# Tuning a minibinder against a PqqD family protein

The starting design is a 65-residue minibinder that lays two helices and a short strand against its target, a PqqD family protein from Sphingobacteriaceae.

Target sequence: MLNITSKIIRNSDKFLSSSLGNEIVMMNTTNGTYIGLNEVSSNIWNYLENERTVGEIIDLLLNDYDVSRENCEPQTVECLEKMEKQGIIVVL

Starting binder sequence: SEAELAGMSPAEQKFVYDLQVDTFPGPDDYIRRMDEAKNPKRKARYERNLKEVEKLAKEYEKLNQ

Modelled complex:
Amino acid sequence: MLNITSKIIRNSDKFLSSSLGNEIVMMNTTNGTYIGLNEVSSNIWNYLENERTVGEIIDLLLNDYDVSRENCEPQTVECLEKMEKQGIIVVL
Amino acid sequence: SEAELAGMSPAEQKFVYDLQVDTFPGPDDYIRRMDEAKNPKRKARYERNLKEVEKLAKEYEKLNQ
């Protein structure tokens, strides 16, 4: 279970990616499935060019988007949990 | 959920939509979604992204040579 102190990195070695505009499409080279990221989830991927805690990701999102912390936190955690389930990110 | 979205501002609703992570099995499934899309903006988005999906499929093939 992710919490605000959880450290997140990309799982880049297992994926090919391509971007168009503010969206990213990825392909898992291990199982052949594809993953589409919408604009905000793509920006989370961009934030993860460097290791980030969940709390840092939330703070970056609050700075970049017009969203309350009350809505941002649970939605961001849900997104990150889905990314982890798909193997896009790794929790250290 | 639609209940949670109804309590949000339009900007927050867009934020939640733009947080989506979607999975699909490959280009054929993506083409089917594009063909079935009724919303013109969604259809156009599929059309743009189809090129990137096809590009990844070709790159994967080259890696397996």

All structures and binding changes here come from a computational model that judges predicted interfaces, not from measurements.

The binder's first helix rests Phe15 and Leu19 against the target's helices, around target Val40. Its strand begins with Val21, which nestles among target Leu37, Lys82 and Met83, then pairs backbone to backbone with target Gly36 and Tyr34. Its third helix crosses the target's sheet, with Leu56 near the middle of that contact.

Each variant is built on the working design, meaning the best one so far, and compared with it. Residues belong to the binder unless labelled as the target's.

## The first helix and the paired strand

Following E4A, M8I and D22N, predicted affinity for the target decreases. Ile8 only grazes target Asn71, where methionine made steady contact, and Asn49 loses its hydrogen bond to target Glu23. Asn22 keeps the backbone pairing with target Gly36, so the strand stays in place. No single mutation can be blamed, and all are dropped.

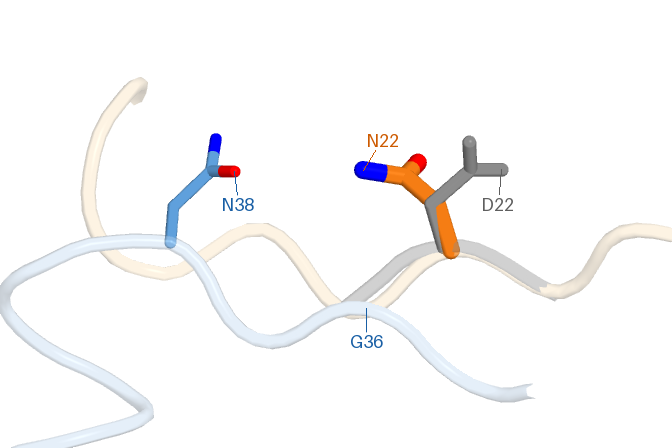
D22N beside target Gly36 and Asn38, with the old side chain gray, the new one orange and target residues blue. These views use one predicted model apiece and draw its polar contacts as dashes; the text counts only contacts that most of the models share.

Put simply, E12N, F15L and E59R should make the binder stick about as tightly as before. Asn12 still bonds to the backbone of target Ser68, while the smaller Leu15 no longer reaches target Leu61 or Tyr65. Arg59 settles on target Leu16 and bonds to the backbone of target Ser17, perhaps offsetting that loss. The starting design stays.

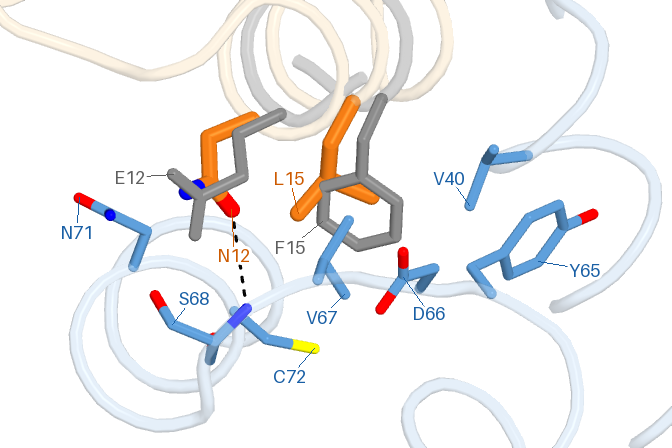
F15L and E12N among target Val40, Tyr65, Val67, Ser68, Asn71 and Cys72.

Consider V16I, T23V and P25G, which together are predicted to improve binding. Their partners hardly change: Ile16 meets target Gln75, Val23 meets target Gln86, and Gly25 stays at the fringe. Farther off, the salt bridge to target Glu23 passes from Arg45 to Arg48. Extra nonpolar surface or a freer loop after the strand may help, though the effects cannot be separated. All three mutations enter the working design.

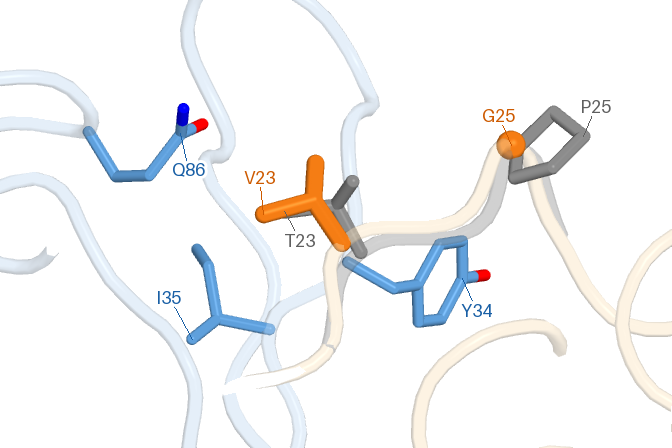
T23V and P25G near target Tyr34, Ile35 and Gln86.

## Across the target's sheet

If the binder takes on G26R, E52N and L63Y, its predicted engagement with the target is severely impaired. Arg26 finds no firm partner, Asn52 keeps the hydrogen bond to target Ser18, and Tyr63 lies on target Thr29, where leucine lay on target Leu16. These modest shifts do not explain so large a drop, although the loop may need glycine's flexibility. The variant is discarded.

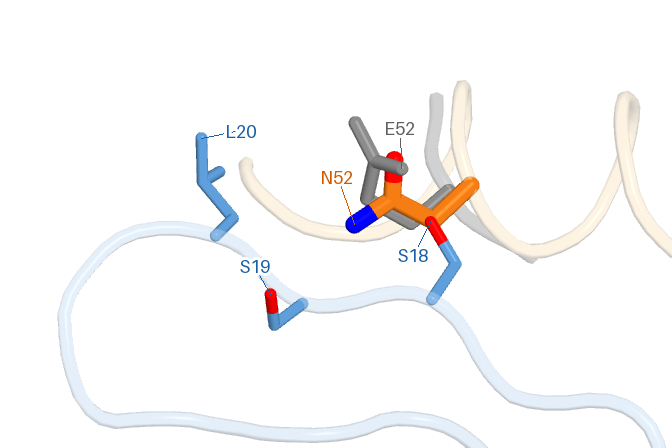
E52N beside target Ser18, Ser19 and Leu20.

In mutant V53W, computed binding is diminished. Tryptophan keeps valine's contacts with target Val25 and Tyr34, reaches target Ile35 and hydrogen bonds to the target's backbone. Nearby, however, Asn49 loses its bond to target Glu23 and Arg45 leaves target Asn38. The bulky ring may disturb how the helix sits, a reminder that added contacts need not mean a better fit. Val53 stays.

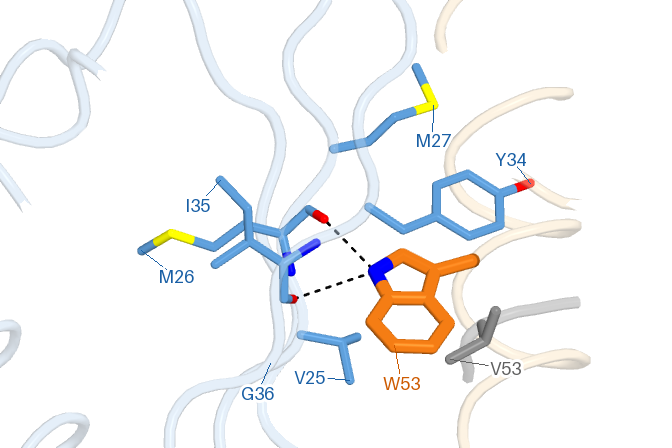
V53W among target Val25, Met26, Tyr34 and Ile35.

With P27Y, modelled affinity increases over the working design. Proline rested on target Tyr34, whereas tyrosine only brushes it, so direct contact does not explain the gain. Position 27 lies in the second helix, and removing proline's backbone constraint may let the binder settle differently; Glu52, for instance, now reaches target Val25. P27Y is carried forward.

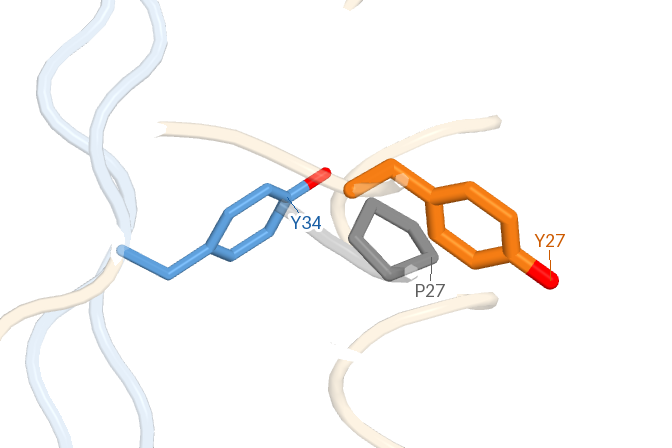
P27Y next to target Tyr34.

## Against the target's helices

In plain terms, E12L, R48L and Y60E are expected to make the binder stick less tightly. Leu12 cannot make glutamate's hydrogen bonds to target Ser68 and Asn71, and Leu48 cannot form a salt bridge with target Glu23. Glu60 still touches target Met27 but gives up tyrosine's contact and hydrogen bond with target Thr29. Any of these losses could contribute, and none of the mutations is kept.

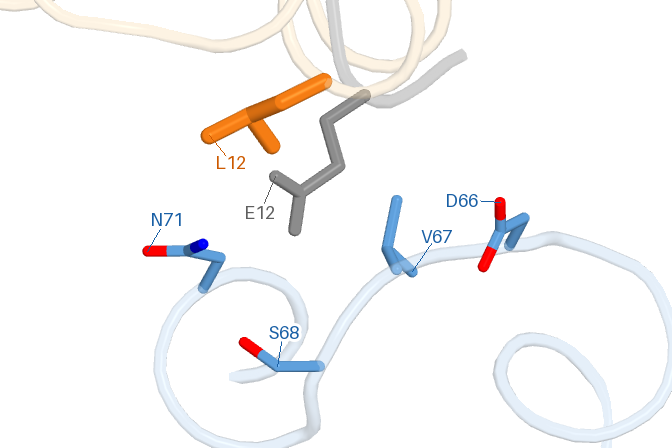
E12L near target Asp66, Val67, Ser68 and Asn71.

Take Y17Q, D18N and V21N, which greatly worsen modelled binding. Asp18 and Gln20 had tied the binder's backbone to the stretch from target Asn38 to Ser41; now that network rearranges and the whole binder shifts. Asn21 also abandons valine's niche among target Leu37, Lys82 and Met83, a largely nonpolar setting that probably suits an amide poorly. The working design is unchanged.

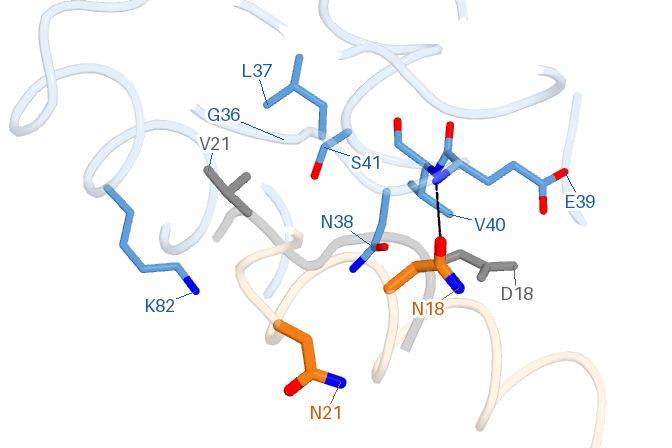
D18N and V21N with target Leu37, Asn38, Glu39, Val40, Ser41 and Lys82.

If the binder adopts V21T alone, its engagement is predicted to be impaired. Threonine has nearly valine's shape, with a hydroxyl replacing a methyl group. It stays on target Leu37 and gains a hydrogen bond to target Gln86, but no longer fits against target Lys82 and Met83. Nonpolar contact appears to be worth more here than the new bond, and Val21 remains.

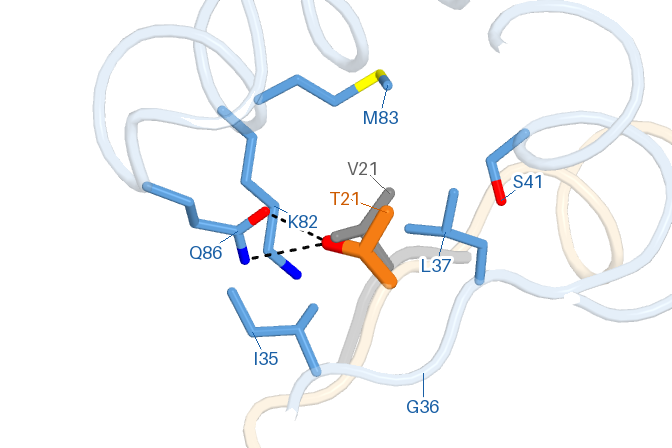
V21T among target Leu37, Lys82, Met83 and Gln86.

In the mutant combining Y17V, L19A and V23L, predicted binding is essentially preserved. Position 17 bonds to target Asn38 through its backbone, which valine can also do. Ala19 keeps target Val40 but falls short of target Gln75 and Cys79, while Leu23 extends to target Ile35. Either these changes balance or the full leucine at 19 is dispensable. The variant is not adopted.

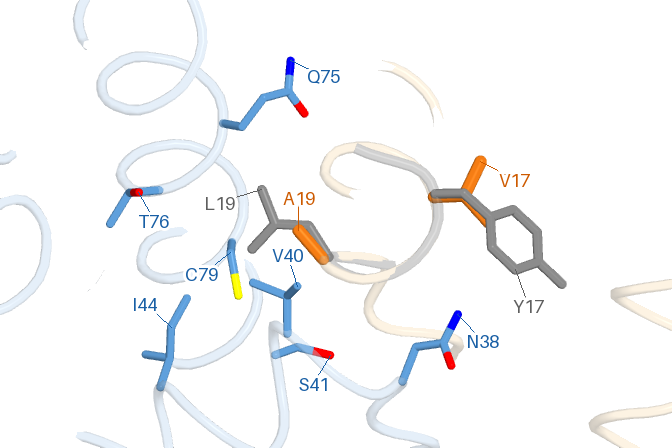
L19A and Y17V near target Asn38, Val40, Gln75 and Cys79.

After D18Y, L19F and R48H, computed affinity decreases sharply. Phe19 reaches farther among the target's helices, adding target Ile44, Leu61 and Thr76, but Phe15 loses its own contact with target Leu61. Backbone pairing with target Asn38 and Glu39 breaks, and His48 lacks the salt bridge to target Glu23. Two new rings may overcrowd the end of the first helix, though neither is tested alone. All three mutations are dropped.

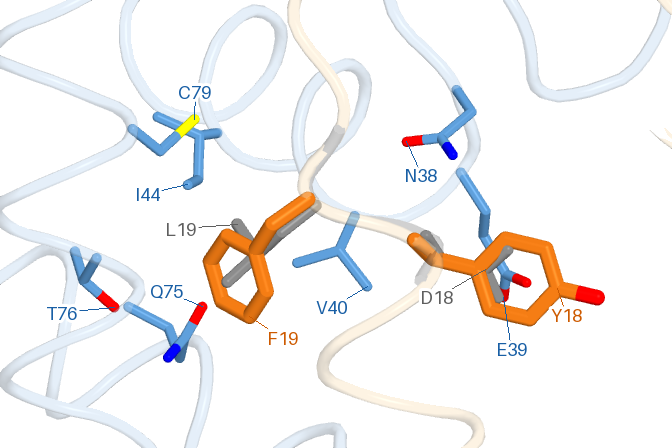
L19F and D18Y among target Asn38, Glu39, Val40, Ile44, Thr76 and Cys79.

Simply put, I16M, Y27I and D35E should leave the binder sticking much as before, according to the model. The longer Met16 touches target Asn71 as well as target Gln75, Ile27 rests on target Tyr34, and position 35 remains without a lasting partner. Since isoleucine seems to serve about as well as tyrosine, the earlier gain at 27 may have come from removing proline. The working design stands.

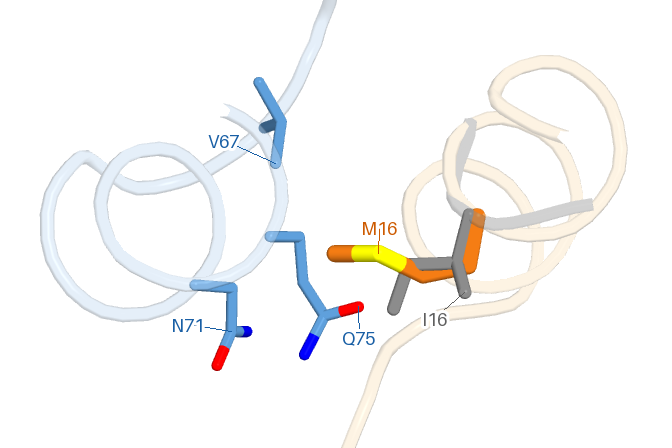
I16M beside target Val67, Asn71 and Gln75.

## The strand's exit and the third helix

Consider F24D, R48Q and E52Q, which are expected to worsen binding. Asp24 keeps the backbone pairing with target Tyr34 but sets a small, charged group against that aromatic ring. Gln48 loses the salt bridge to target Glu23, although Arg45 picks one up. Gln52 retains its contacts and adds a bond to the backbone of target Ser19, making the other two mutations the likelier causes. None is retained.

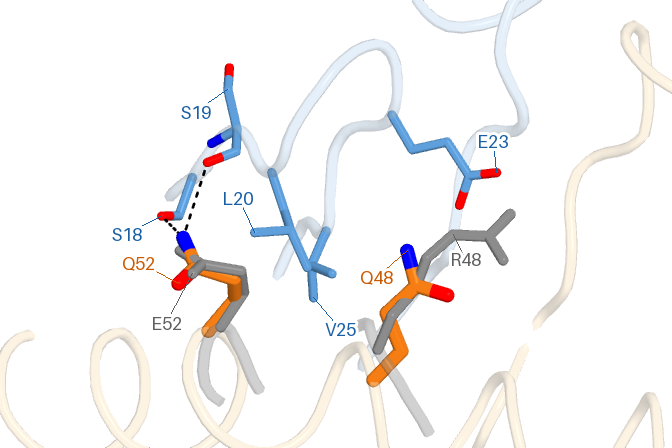
E52Q and R48Q with target Ser18, Ser19, Leu20, Glu23 and Val25.

Should the binder take on G26F, its modelled engagement is impaired. Glycine only skimmed target Gly32, Thr33 and Tyr34, while phenylalanine lies firmly against target Thr33, so the contacts offer no explanation. Both replacements tried at this position accompany a decline, which suggests that the loop takes a shape best suited to glycine. Gly26 stays.

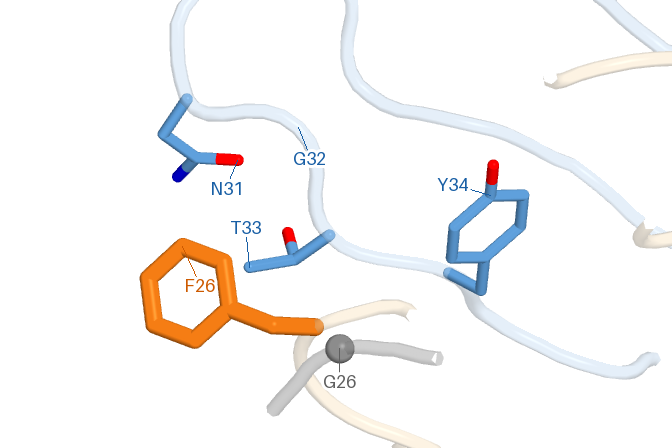
G26F near target Asn31, Gly32, Thr33 and Tyr34.

For the mutant carrying I16V, V53I and Y60F, computed binding is roughly preserved. Val16 still meets target Gln75, and Ile53 adds target Val25 with little extra bulk. Phe60 loses the hydrogen bond to the backbone of target Thr29 but keeps its ring on target Met27 and Thr29, suggesting that tyrosine's hydroxyl is optional. The working design does not change.

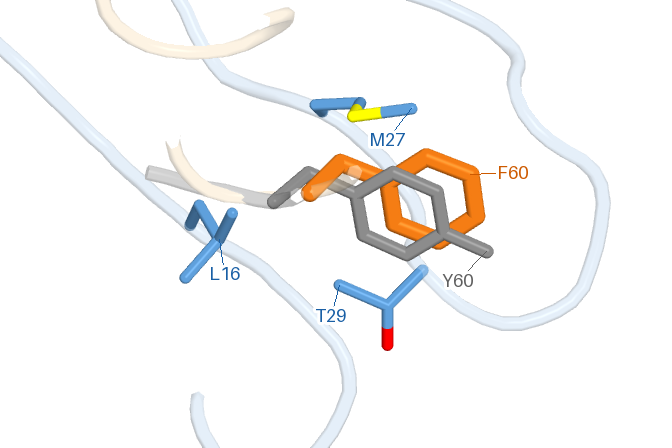
Y60F beside target Leu16, Met27 and Thr29.

## The two helices flanking the strand

With E12L alone, predicted affinity is approximately maintained. Leucine touches target Asn71 but gives up the contact with target Val67 and the hydrogen bonds to target Ser68 and Asn71. Such bonds may be worth little at an interface's edge, where water competes for them. This points to R48L, Y60E or both in the earlier decline that included E12L. Glu12 is kept.

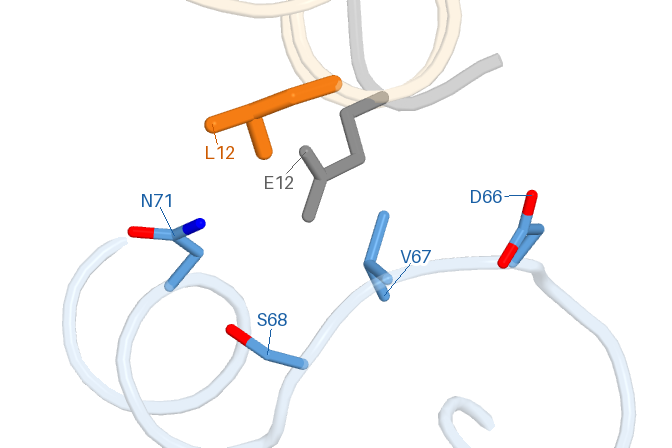
E12L alongside target Asp66, Val67, Ser68 and Asn71.

In short, F24Y, R45Y and Y60L are predicted to make the binder stick far less tightly. Tyr24 still pairs with target Tyr34, and Leu60 still meets target Met27 and Thr29. Tyr45 keeps target Glu23 but loses target Asn38, and Arg48 leaves target Leu20. These changes seem small for the outcome; losing a positive charge near target Glu23, or the ring at 60, may contribute. The variant is set aside.

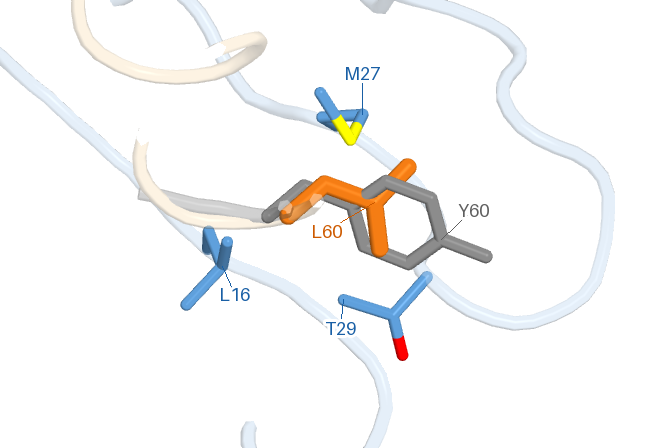
Y60L near target Leu16, Met27 and Thr29.

Now consider V53P, which greatly worsens computed binding. Proline keeps valine's contact with target Tyr34 and adds target Val25, but it sits within the third helix and lacks the amide hydrogen that helical bonding requires. A distorted helix would fit the accompanying losses, as Arg48 parts from target Leu20 and Asn49 from target Val25. Valine is retained.

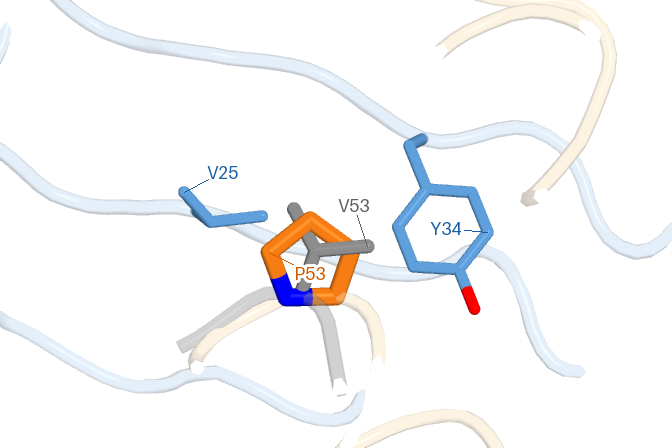
V53P beside target Val25 and Tyr34.

## The whole interface

The best design carries V16I, T23V, P25G and P27Y. It is predicted to bind far better than the starting design, and its interface is modelled with confidence.

Final binder sequence: SEAELAGMSPAEQKFIYDLQVDVFGGYDDYIRRMDEAKNPKRKARYERNLKEVEKLAKEYEKLNQ

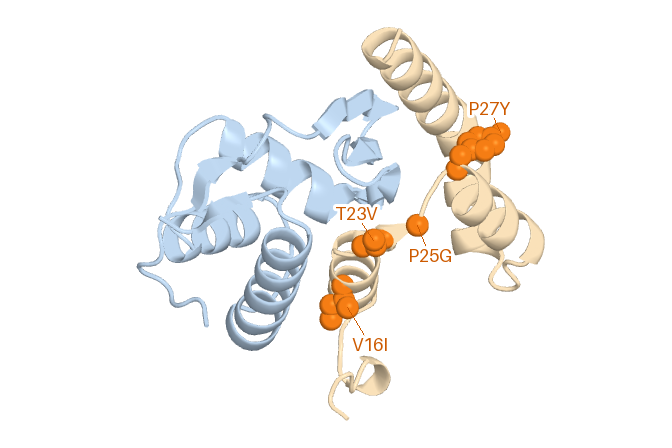
The final complex, with the target pale blue, the binder pale orange and side chains that differ from the start as orange spheres.

The predictions favor a binder whose backbone, from Asp18 to Phe24, stays hydrogen bonded to the stretch from target Tyr34 to Ser41. The clearest side-chain preference there is a small nonpolar residue at 21, facing target Leu37, Lys82 and Met83. Phe15 and Leu56 supply broad nonpolar contact on either side, although leucine seems tolerable at 15 and position 56 is never varied.

Over the target's sheet, the predictions favor an unbroken helix with valine or isoleucine at 53. Grouped mutations suggest, less firmly, keeping Asp18, Phe24, an aromatic ring at 60, and the arginines at 45 and 48 near target Glu23. Beyond the strand, glycine is favored at 26 and tyrosine or isoleucine at 27, while Ile16, Val23 and Gly25 are supported only as a set. Position 12 is forgiving.

The changes to avoid, by these predictions, are polar groups at 21, large side chains at 26, proline at 27, tryptophan or proline at 53, and anything that disrupts the backbone bonds at the end of the first helix, even if it adds contacts elsewhere.